The target is an Smr domain-containing protein from Acidobacteriota.

Target sequence: MSLTIKTVNLKSDMPSVEEALQRLARELAIARKENVTLLKIIHGYGSTGAGGDIRIAVQRRLHDQIQEGQVRGCIFGENWSKTDDTTWRLLQAHSELKSDPHLGRRNQGITVVLL

Starting antibody Fv, with heavy and light chains each numbered sequentially: VH: EVQLVESGGGLVQPGGSLRLSCAASGFDFDNYMMHWVRQAPGKGLEWVASINASRGRTYYADSVKGRFTISADTSKNTAYLQMNSLRAEDTAVYYCARLDASPFIPYLLYWGQGTLVTVSS VL: DIQMTQSPSSLSASVGDRVTITCRASQSINSFEAWYQQKPGKAPKLLIYSFHFLQSGVPSRFSGSRSGTDFTLTISSLQPEDFATYYCQQREGGLFTFGQGTKVEIK

Computed backbone of the complex, before any changes:
């Protein structure tokens, strides 16, 4: 089964946490309608070294989406690498992902969502 | 370690009522949906109901809508299944279940041992 | 609601045989698929999720695949401990549907 990959940016224009979560809901709905199978979400980490409020809220919301059966799973950007068991299994099934430029970068500012 | 313990099963007459409990331990109860699945003797698995207590959402199989109510008391880490207007076909072992903690497995990984409900005259 | 039709309802096979169990969804492109094993007197055990990933601790002789609305569980070389009933399951949001089950008997 081939992947349909999309990247969305939730932090553009410096939104509030509430605005970022509203964007997430819209982008998930659009991605489902477009039959996106892998959605890469840019949410940021926090440039000052504090944990990013948007990142925490987005990841908590994605946990609820998994519980509700709306999302198959997610891989945090720091675990988007060949050394992560979940990522490795996905790369085995979809070898085209081996060329993804975020792979192995351990970027805490993104989350990879499996729809 | 995650533990789910069902209780409240027993013998009840048709038209009667019974409340099942699922006592949970070993995880942050508020973060997980709870699910009930039943199995009639010698028959297959049938999903019954689910609750997302933190979001106030419930889901029911068509076979039990209007008769069964799922609820949760997060202060007691317990989910409940209130069963009203019971019928002979509700006779089953009732399991409670929960998804894995992993953000990659939205499927029923943890199951209790089940509690038997028998609906008979 | 999505209907799940699982076949066969039962089968008998010898140790070492290749066993295939099929589940067909009435309609769904984006359903979430799983396979469970259940032994007598025990709660079900998750084997395969998202149509082909093996749960931790599941032997590599188990595999899953999908073609359209058809989902297949294969045991490449049946072992005595594989005597059990197998259920497919799909999920659409908050709604779960199980197949009718396939009883695998060792002959």

Every structure and binding effect here is computed by a predictive model, and none is measured.

The first mutant is heavy p.Asn52Lys with light p.Phe32Val. Heavy Asn52, in CDR-H2, hydrogen bonds to target Asp64 and Glu68, while light Phe32, in CDR-L1, lies against the target stretch from Gly69 to Arg72. The resulting binder is predicted to be much looser than the running best, which is still the starting design. The lysine forms a salt bridge with target Asp64 but gives up Glu68, and the valine only grazes target Arg72. A new charge pair apparently cannot repay the lost hydrogen bonding and ring coverage.

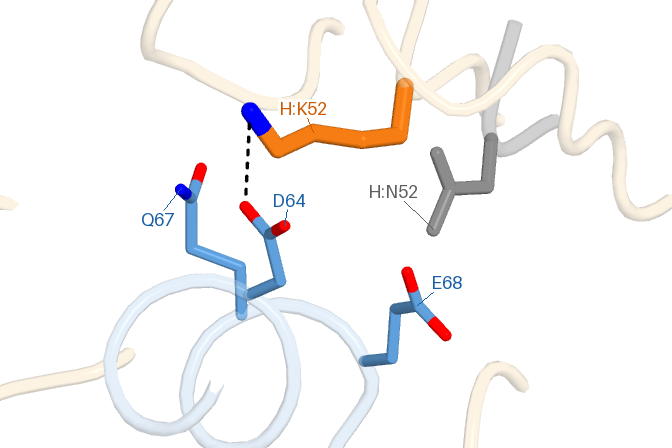
Heavy p.Asn52Lys beside target Asp64, Gln67 and Glu68, with the old side chain gray, the new one orange and target residues blue. Only one of the repeated predictions is pictured each time, with dashes for its possible hydrogen bonds; some don't hold up in repeat predictions, and the text doesn't count them.

Next comes heavy p.Leu99Ile with light p.Phe32Trp/p.Glu33Leu/p.Phe53Asn. Heavy Leu99, in CDR-H3, rests on target Gln67. On the light chain, Phe32 covers target Gly69 to Arg72, Glu33 pairs with target Arg72, and Phe53 touches target Leu90. With these changes, the binder is expected to bind about as tightly, and the running best stands. The isoleucine also reaches target Ile66 and the tryptophan keeps most of the old footprint, but light positions 33 and 53 lose steady contact. Gains and losses may be cancelling.

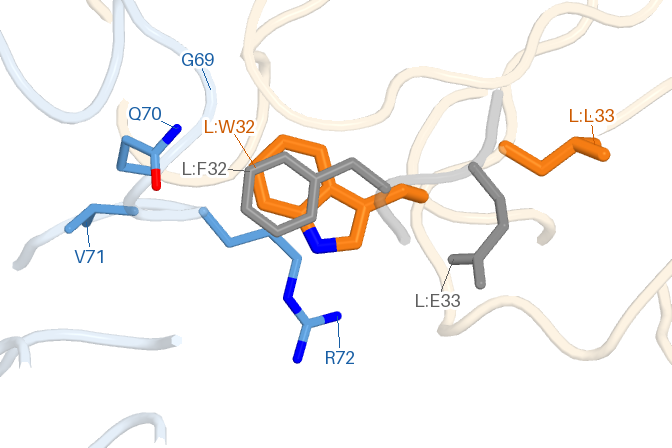
Light p.Phe32Trp/p.Glu33Leu with target Gly69, Gln70, Val71 and Arg72.

Consider heavy p.Leu99Phe with light p.Leu54Gly. Heavy Leu99 meets target Gln67, and light Leu54, in CDR-L2, makes a backbone hydrogen bond to target Arg89. If the binder is changed this way, the model predicts it will bind far less strongly. Both contacts survive, so they explain little, although light Arg91 slips off target Gly69. The ring may crowd its site, or the glycine may loosen its loop.

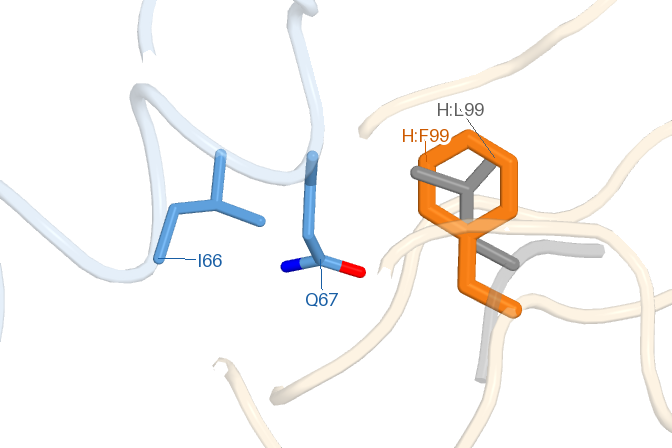
Heavy p.Leu99Phe near target Ile66 and Gln67.

Now heavy p.Leu99Ile joins light p.Asn30Gly/p.Phe32Arg/p.Arg91Asn. Besides the familiar contacts of heavy Leu99 and light Phe32, light Asn30 brushes target Asn35, and light Arg91, in CDR-L3, hydrogen bonds to the backbone of target Gln67. This mutant is a far looser binder than the running best in the prediction. The model cannot place it reliably, so there are no new contacts to read. Plausibly, an arginine at light 32 repels target Arg72, and asparagine at light 91 is too short to keep the backbone bond.

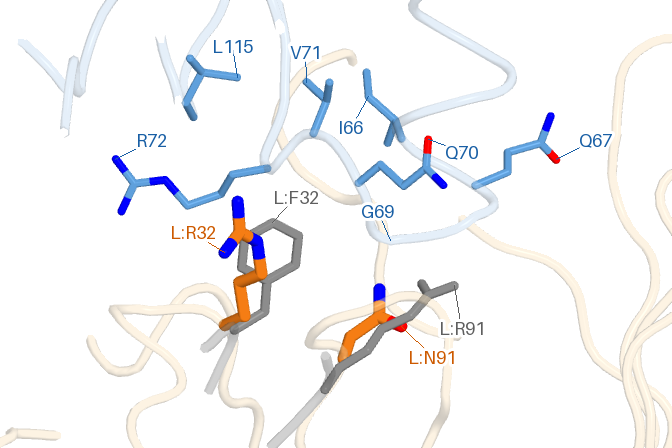
Light p.Phe32Arg/p.Arg91Asn by target Gln67, Gly69 and Arg72.

The next mutant combines heavy p.Met33Arg/p.Leu99Ile with light p.Ser31Asn/p.His52Ser. Heavy Met33, in CDR-H1, lies across target Gln67 and Glu68 and makes a backbone hydrogen bond to Gln67, which heavy Leu99 also touches. Light Ser31 has a backbone hydrogen bond to target Arg72, and light His52 skims target Ala93. With this set, the binder is expected to bind much less tightly. No dependable complex emerges. A long, charged arginine may be hard to bury at heavy 33, but the other changes could also be responsible.

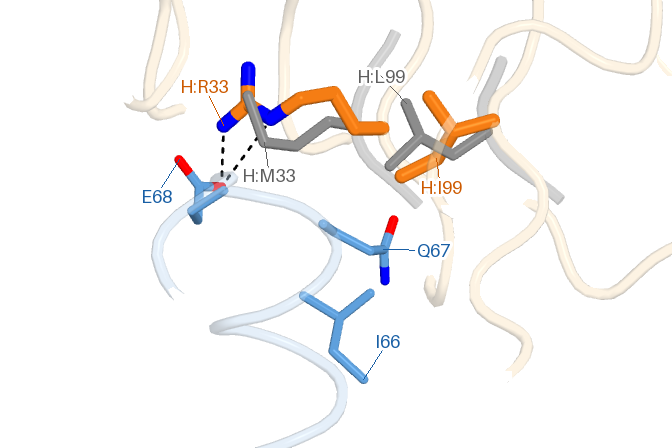
Heavy p.Met33Arg/p.Leu99Ile beside target Ile66, Gln67 and Glu68.

Take heavy p.Met33Ile with light p.Phe32Trp. The methionine sits on target Gln67 and Glu68 at the end of a helix, and the phenylalanine covers the following loop and the start of a strand. Changed like this, the binder is predicted to bind far less strongly than the running best. Its position on the target becomes uncertain. Both changes preserve hydrophobic character, and no contacts are available to explain the drop.

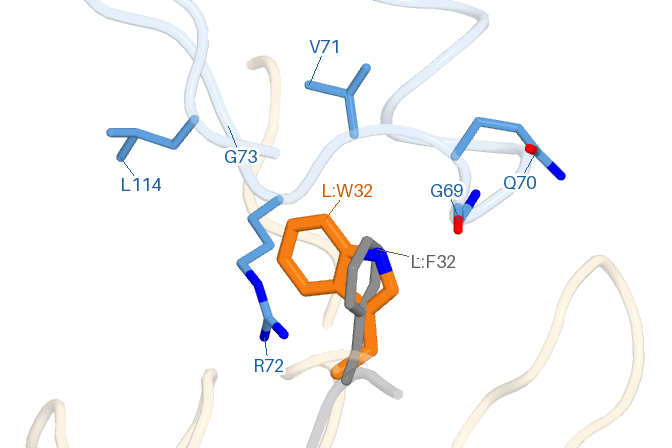
Light p.Phe32Trp laid onto the earlier design's pose, near target Gly69 to Gly73 and Leu114.

Heavy p.Met33Ile now comes with light p.Ser31Asp/p.Phe32Arg/p.Glu33Leu. Heavy Met33 touches target Gln67 and Glu68, while the light residues all engage target Arg72, by a backbone hydrogen bond, ring packing and a salt bridge respectively. The result is a much looser predicted binder than the running best. Again the model settles on no trustworthy arrangement. Removing a ring and a salt bridge from target Arg72 while placing a positive charge beside it is a likely cause.

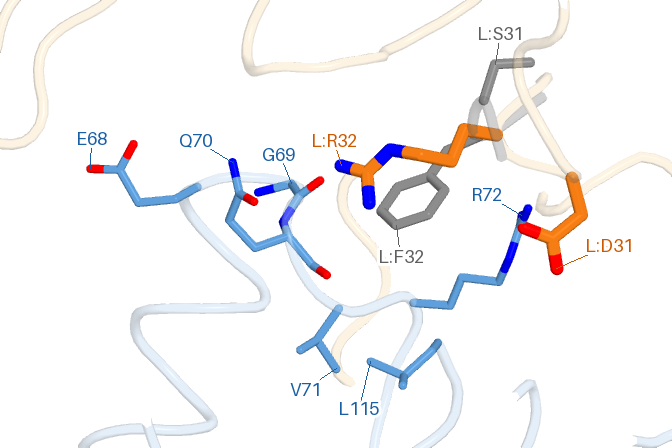
Light p.Ser31Asp/p.Phe32Arg laid onto the earlier design's pose, near target Glu68 to Arg72.

We turn to heavy p.Phe104Asn with light p.Phe53Trp. Heavy Phe104, in CDR-H3, rests against target Thr86, and light Phe53, in CDR-L2, against target Leu90. With this pair, the binder is expected to bind more tightly, and the mutant becomes the running best. The asparagine hydrogen bonds to target Thr86 and to the backbone of target Cys74. The tryptophan spreads over target Thr86, Arg89 and Leu90, and light Phe51 picks up target Met1 and Arg72. A small amide probably suits the polar groups beside the strand, and a broad ring the helix face, though their contributions cannot be separated.

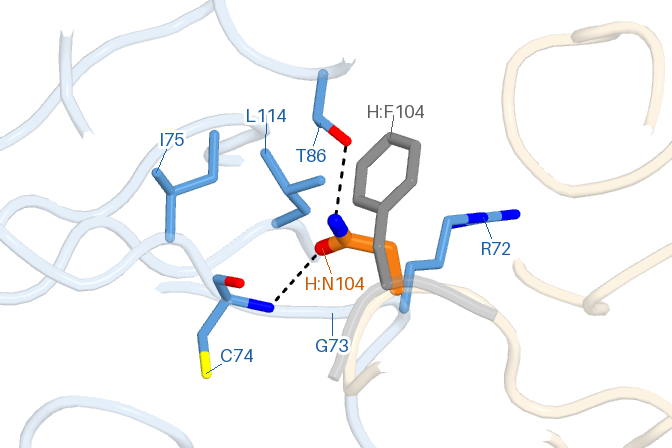
Heavy p.Phe104Asn among target Arg72, Gly73, Cys74, Ile75, Thr86 and Leu114.

On this new background we test heavy p.Arg57Pro/p.Tyr59Phe. Both CDR-H2 residues hold target Glu68, the arginine by a salt bridge and the tyrosine by a hydrogen bond and packing. If the binder takes these changes, the prediction is that it will bind far less strongly. It has no reliable modelled position. Neither new side chain can donate a hydrogen bond, which would leave the target carboxylate short of partners, and proline may also distort the loop.

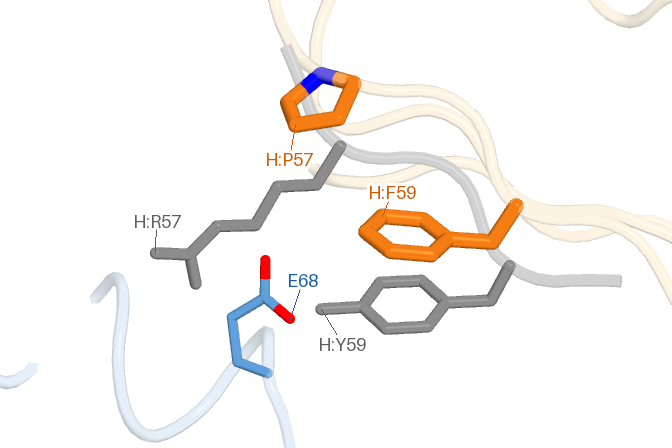
Heavy p.Arg57Pro/p.Tyr59Phe laid onto the earlier design's pose, beside target Glu68.

The next mutant is heavy p.Tyr32Thr/p.Arg57Lys. Heavy Tyr32 leans on target His63 and Gln67, and heavy Arg57 pairs with target Glu68. This binder is computed to be looser than the running best. The threonine trades ring packing for a hydrogen bond to target Gln67, and the lysine hardly reaches target Glu68. Keeping a charge evidently does not guarantee keeping a salt bridge, perhaps because lysine lacks the reach and broad bonding edge of arginine.

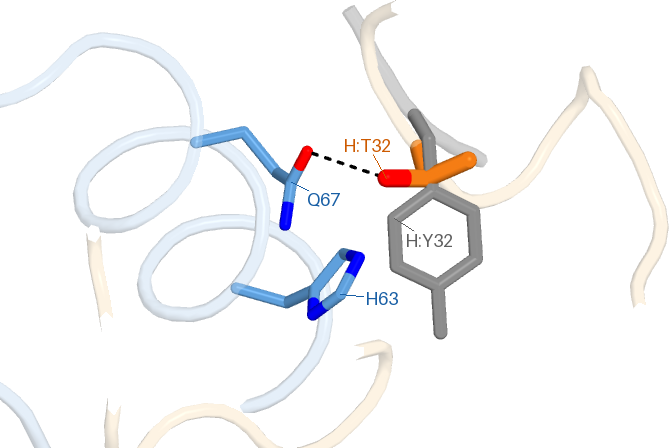
Heavy p.Tyr32Thr with target His63 and Gln67.

Now consider heavy p.Asn31His/p.Met33His. These CDR-H1 residues make backbone hydrogen bonds to target His63 and Gln67 respectively, and the methionine also covers target Gln67 and Glu68. With the histidines, the binder is expected to bind less tightly. Heavy His31 adds a hydrogen bond to target Arg60, and heavy His33 one to target Asp64. However, heavy Asn52, heavy Arg55 and light Phe32 each lose some packing. The new bonds may come at the price of a poorer fit nearby.

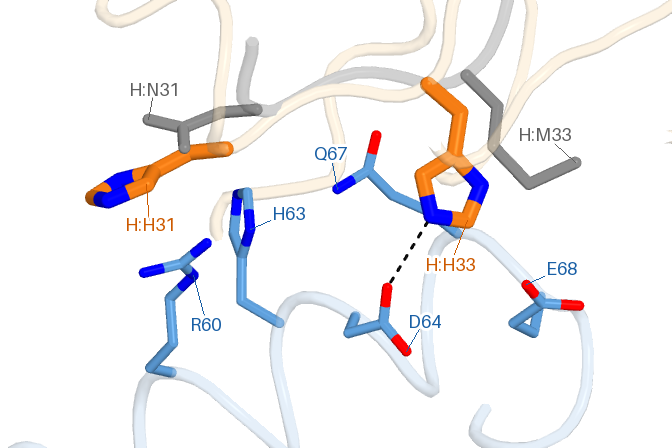
Heavy p.Asn31His/p.Met33His along target Arg60, His63, Asp64, Gln67 and Glu68.

Heavy p.Pro106Lys is paired with light p.Ser50Lys. The proline, in CDR-H3, nestles against target Ile66 and Arg72, and the serine only just meets that arginine. So changed, the binder will bind far less strongly, according to the model. Heavy Lys106 makes no lasting contact, light Lys50 lies against target Arg72, and light Phe51 loses its hold on the target. Added positive charge near an arginine is probably unfavorable, as is losing the proline's rigid, nonpolar ring.

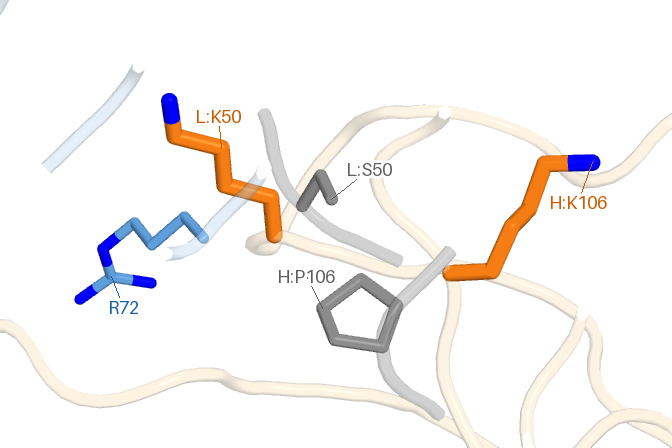
Heavy p.Pro106Lys and light p.Ser50Lys near target Arg72, with the old binder laid onto the new pose.

Heavy p.Met33Ile with light p.Phe32Trp returns, now alongside heavy Asn104 and light Trp53. As before, the methionine touches target Gln67 and Glu68, and the phenylalanine spans target Gly69 to Arg72. This mutant is predicted to be a tighter binder than the running best, and replaces it. Both new residues keep the old contacts, heavy Ala101 gains target His63 and Ile66, and light Arg66 no longer sits close to the like-charged target Arg72. The same pair fared badly on the starting design, so background matters. Perhaps the retained changes steady the complex enough to accommodate it.

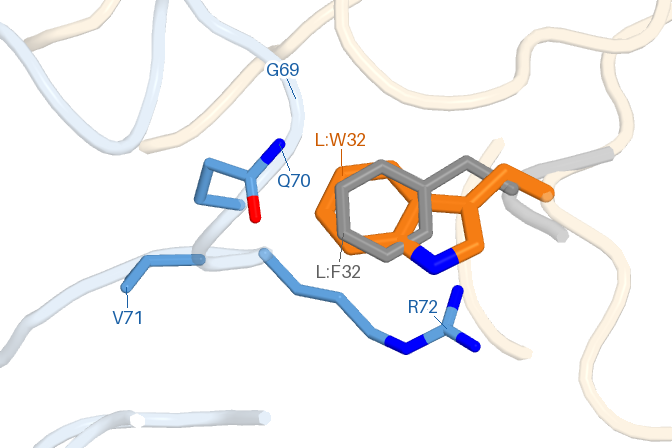
Light p.Phe32Trp over target Gly69, Gln70, Val71 and Arg72.

From there we try heavy p.Arg57Lys with light p.Arg91Thr. Heavy Arg57 now only brushes target Glu68, while light Arg91 still hydrogen bonds to the backbone of target Gln67. With these changes, the binder is expected to bind much less tightly. The model finds no convincing placement. Threonine is probably too short to reach that backbone, echoing the asparagine tried there, though heavy Lys57 has also appeared in a weaker mutant.

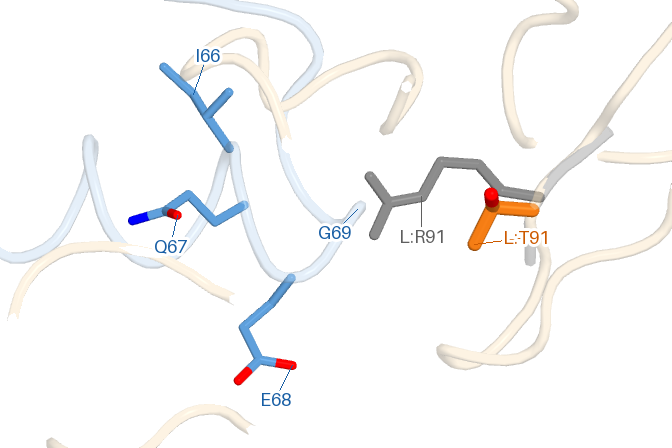
Light p.Arg91Thr laid onto the earlier design's pose, near target Ile66 to Gly69.

Next is heavy p.Asn31Ala with light p.Trp32Gln. The asparagine has a backbone hydrogen bond to target Gln67, and the tryptophan covers target Gly69 to Arg72. If these are replaced, the modelled binder will bind far less strongly. The alanine keeps the backbone bond. The glutamine hydrogen bonds to the backbone of target Gly69 but leaves target Gln70 and Val71 uncovered, and light Phe51 and Trp53 also shed contacts. This stretch seems to need an aromatic surface more than another polar partner.

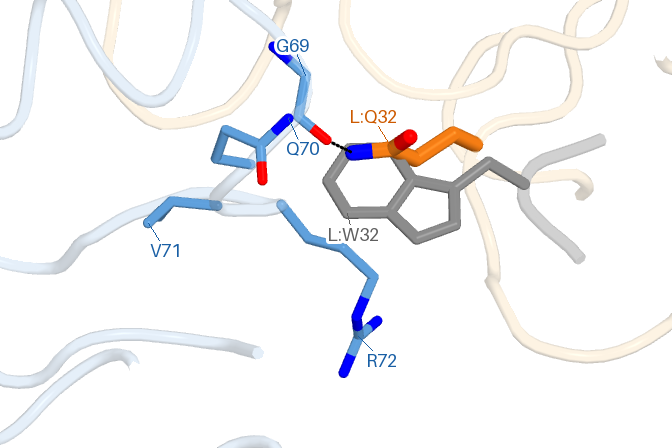
Light p.Trp32Gln with target Gly69, Gln70, Val71 and Arg72.

Back in CDR-H3, take heavy p.Leu99Tyr/p.Ser102Asn. The leucine rests on target Gln67, and the serine lightly touches target His63. The resulting binder is predicted to be much looser than the running best. No credible complex is obtained. Both aromatic residues tried at heavy 99 have now accompanied large drops, suggesting limited room, although neither was tested alone.

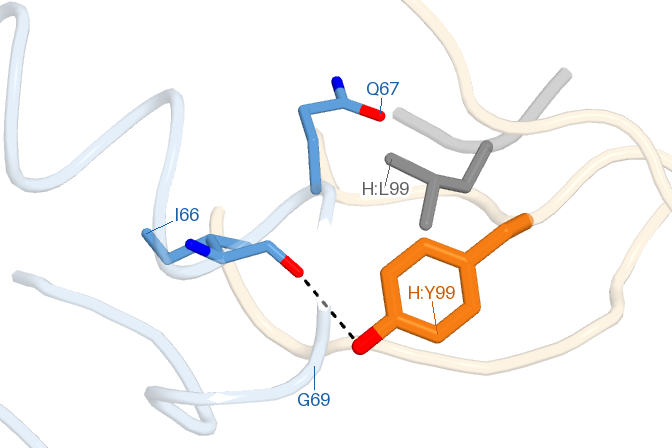
Heavy p.Leu99Tyr near target Ile66, Gln67 and Gly69.

Now take heavy p.Asn31Asp/p.Met34Ile/p.Leu99Ile/p.Ala101Pro. On the heavy chain, Asn31 and Leu99 contact target Gln67, Met34 has no stable target contact, and Ala101 touches target His63 and Ile66. With this set, the binder is expected to bind more tightly, and it becomes the running best. The aspartate and heavy Ile99 keep their predecessors' contacts, and heavy Ile34 stays off the target. The proline extends its packing to target Gln67, while light Phe51 gains target Leu114. Proline may stiffen CDR-H3 in a shape that fits the helix, but no single change can be credited.

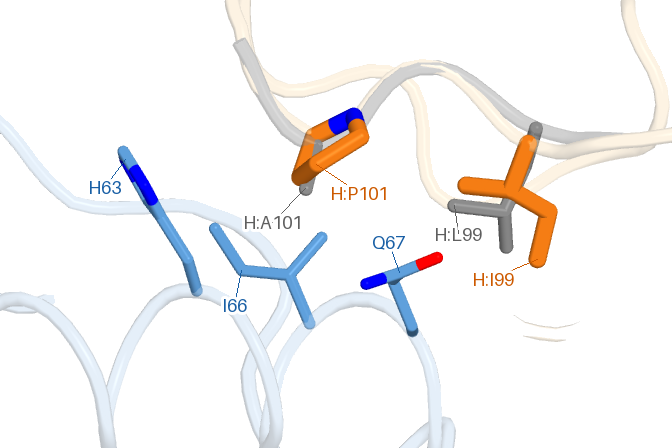
Heavy p.Leu99Ile/p.Ala101Pro against target His63, Ile66 and Gln67.

That mutant is the best overall, with a confidently modelled interface and far stronger predicted binding than the start. It carries heavy p.Asn31Asp/p.Met33Ile/p.Met34Ile/p.Leu99Ile/p.Ala101Pro/p.Phe104Asn and light p.Phe32Trp/p.Phe53Trp.

Its sequence is: VH: EVQLVESGGGLVQPGGSLRLSCAASGFDFDDYIIHWVRQAPGKGLEWVASINASRGRTYYADSVKGRFTISADTSKNTAYLQMNSLRAEDTAVYYCARIDPSPNIPYLLYWGQGTLVTVSS VL: DIQMTQSPSSLSASVGDRVTITCRASQSINSWEAWYQQKPGKAPKLLIYSFHWLQSGVPSRFSGSRSGTDFTLTISSLQPEDFATYYCQQREGGLFTFGQGTKVEIK

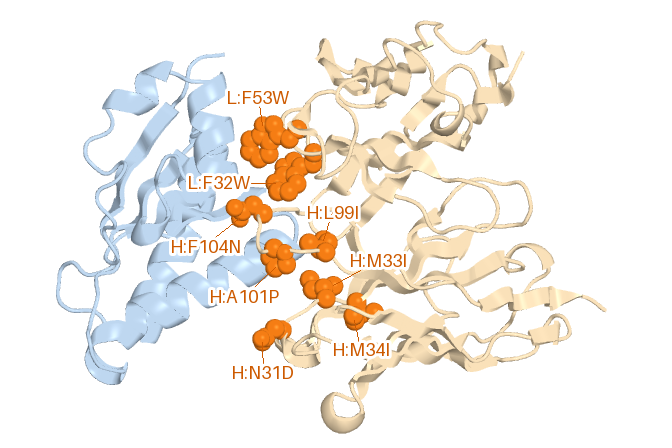
The whole final complex, with the target pale blue, the binder pale orange and side chains that differ from the start as orange spheres.

The predictions favor a binder that grips the target helix from His63 to Glu68 and covers the loop and strand beyond it. Around target Gln67 they favor nonpolar, nonaromatic side chains at heavy 33, 99 and 101, with light Arg91 reaching the target backbone. Target Asp64 and Glu68 are best served by the hydrogen bond donors and positive charges of heavy Asn52, Arg55, Arg57 and Tyr59. Target Gly69 to Arg72 calls for a large aromatic at light 32, with heavy Pro106 against the arginine. Farther along, the favored combination is a small amide at heavy 104 for target Cys74 and Thr86, and rings at light 51 and 53 around target Leu114 and Arg89.

The predictions disfavor added positive charge near target Arg72, rings at heavy 99, shorter side chains at light 91, and stripping partners from target Glu68. Most of these lessons rest on combined changes, so a promising change should be checked again in the background that will carry it.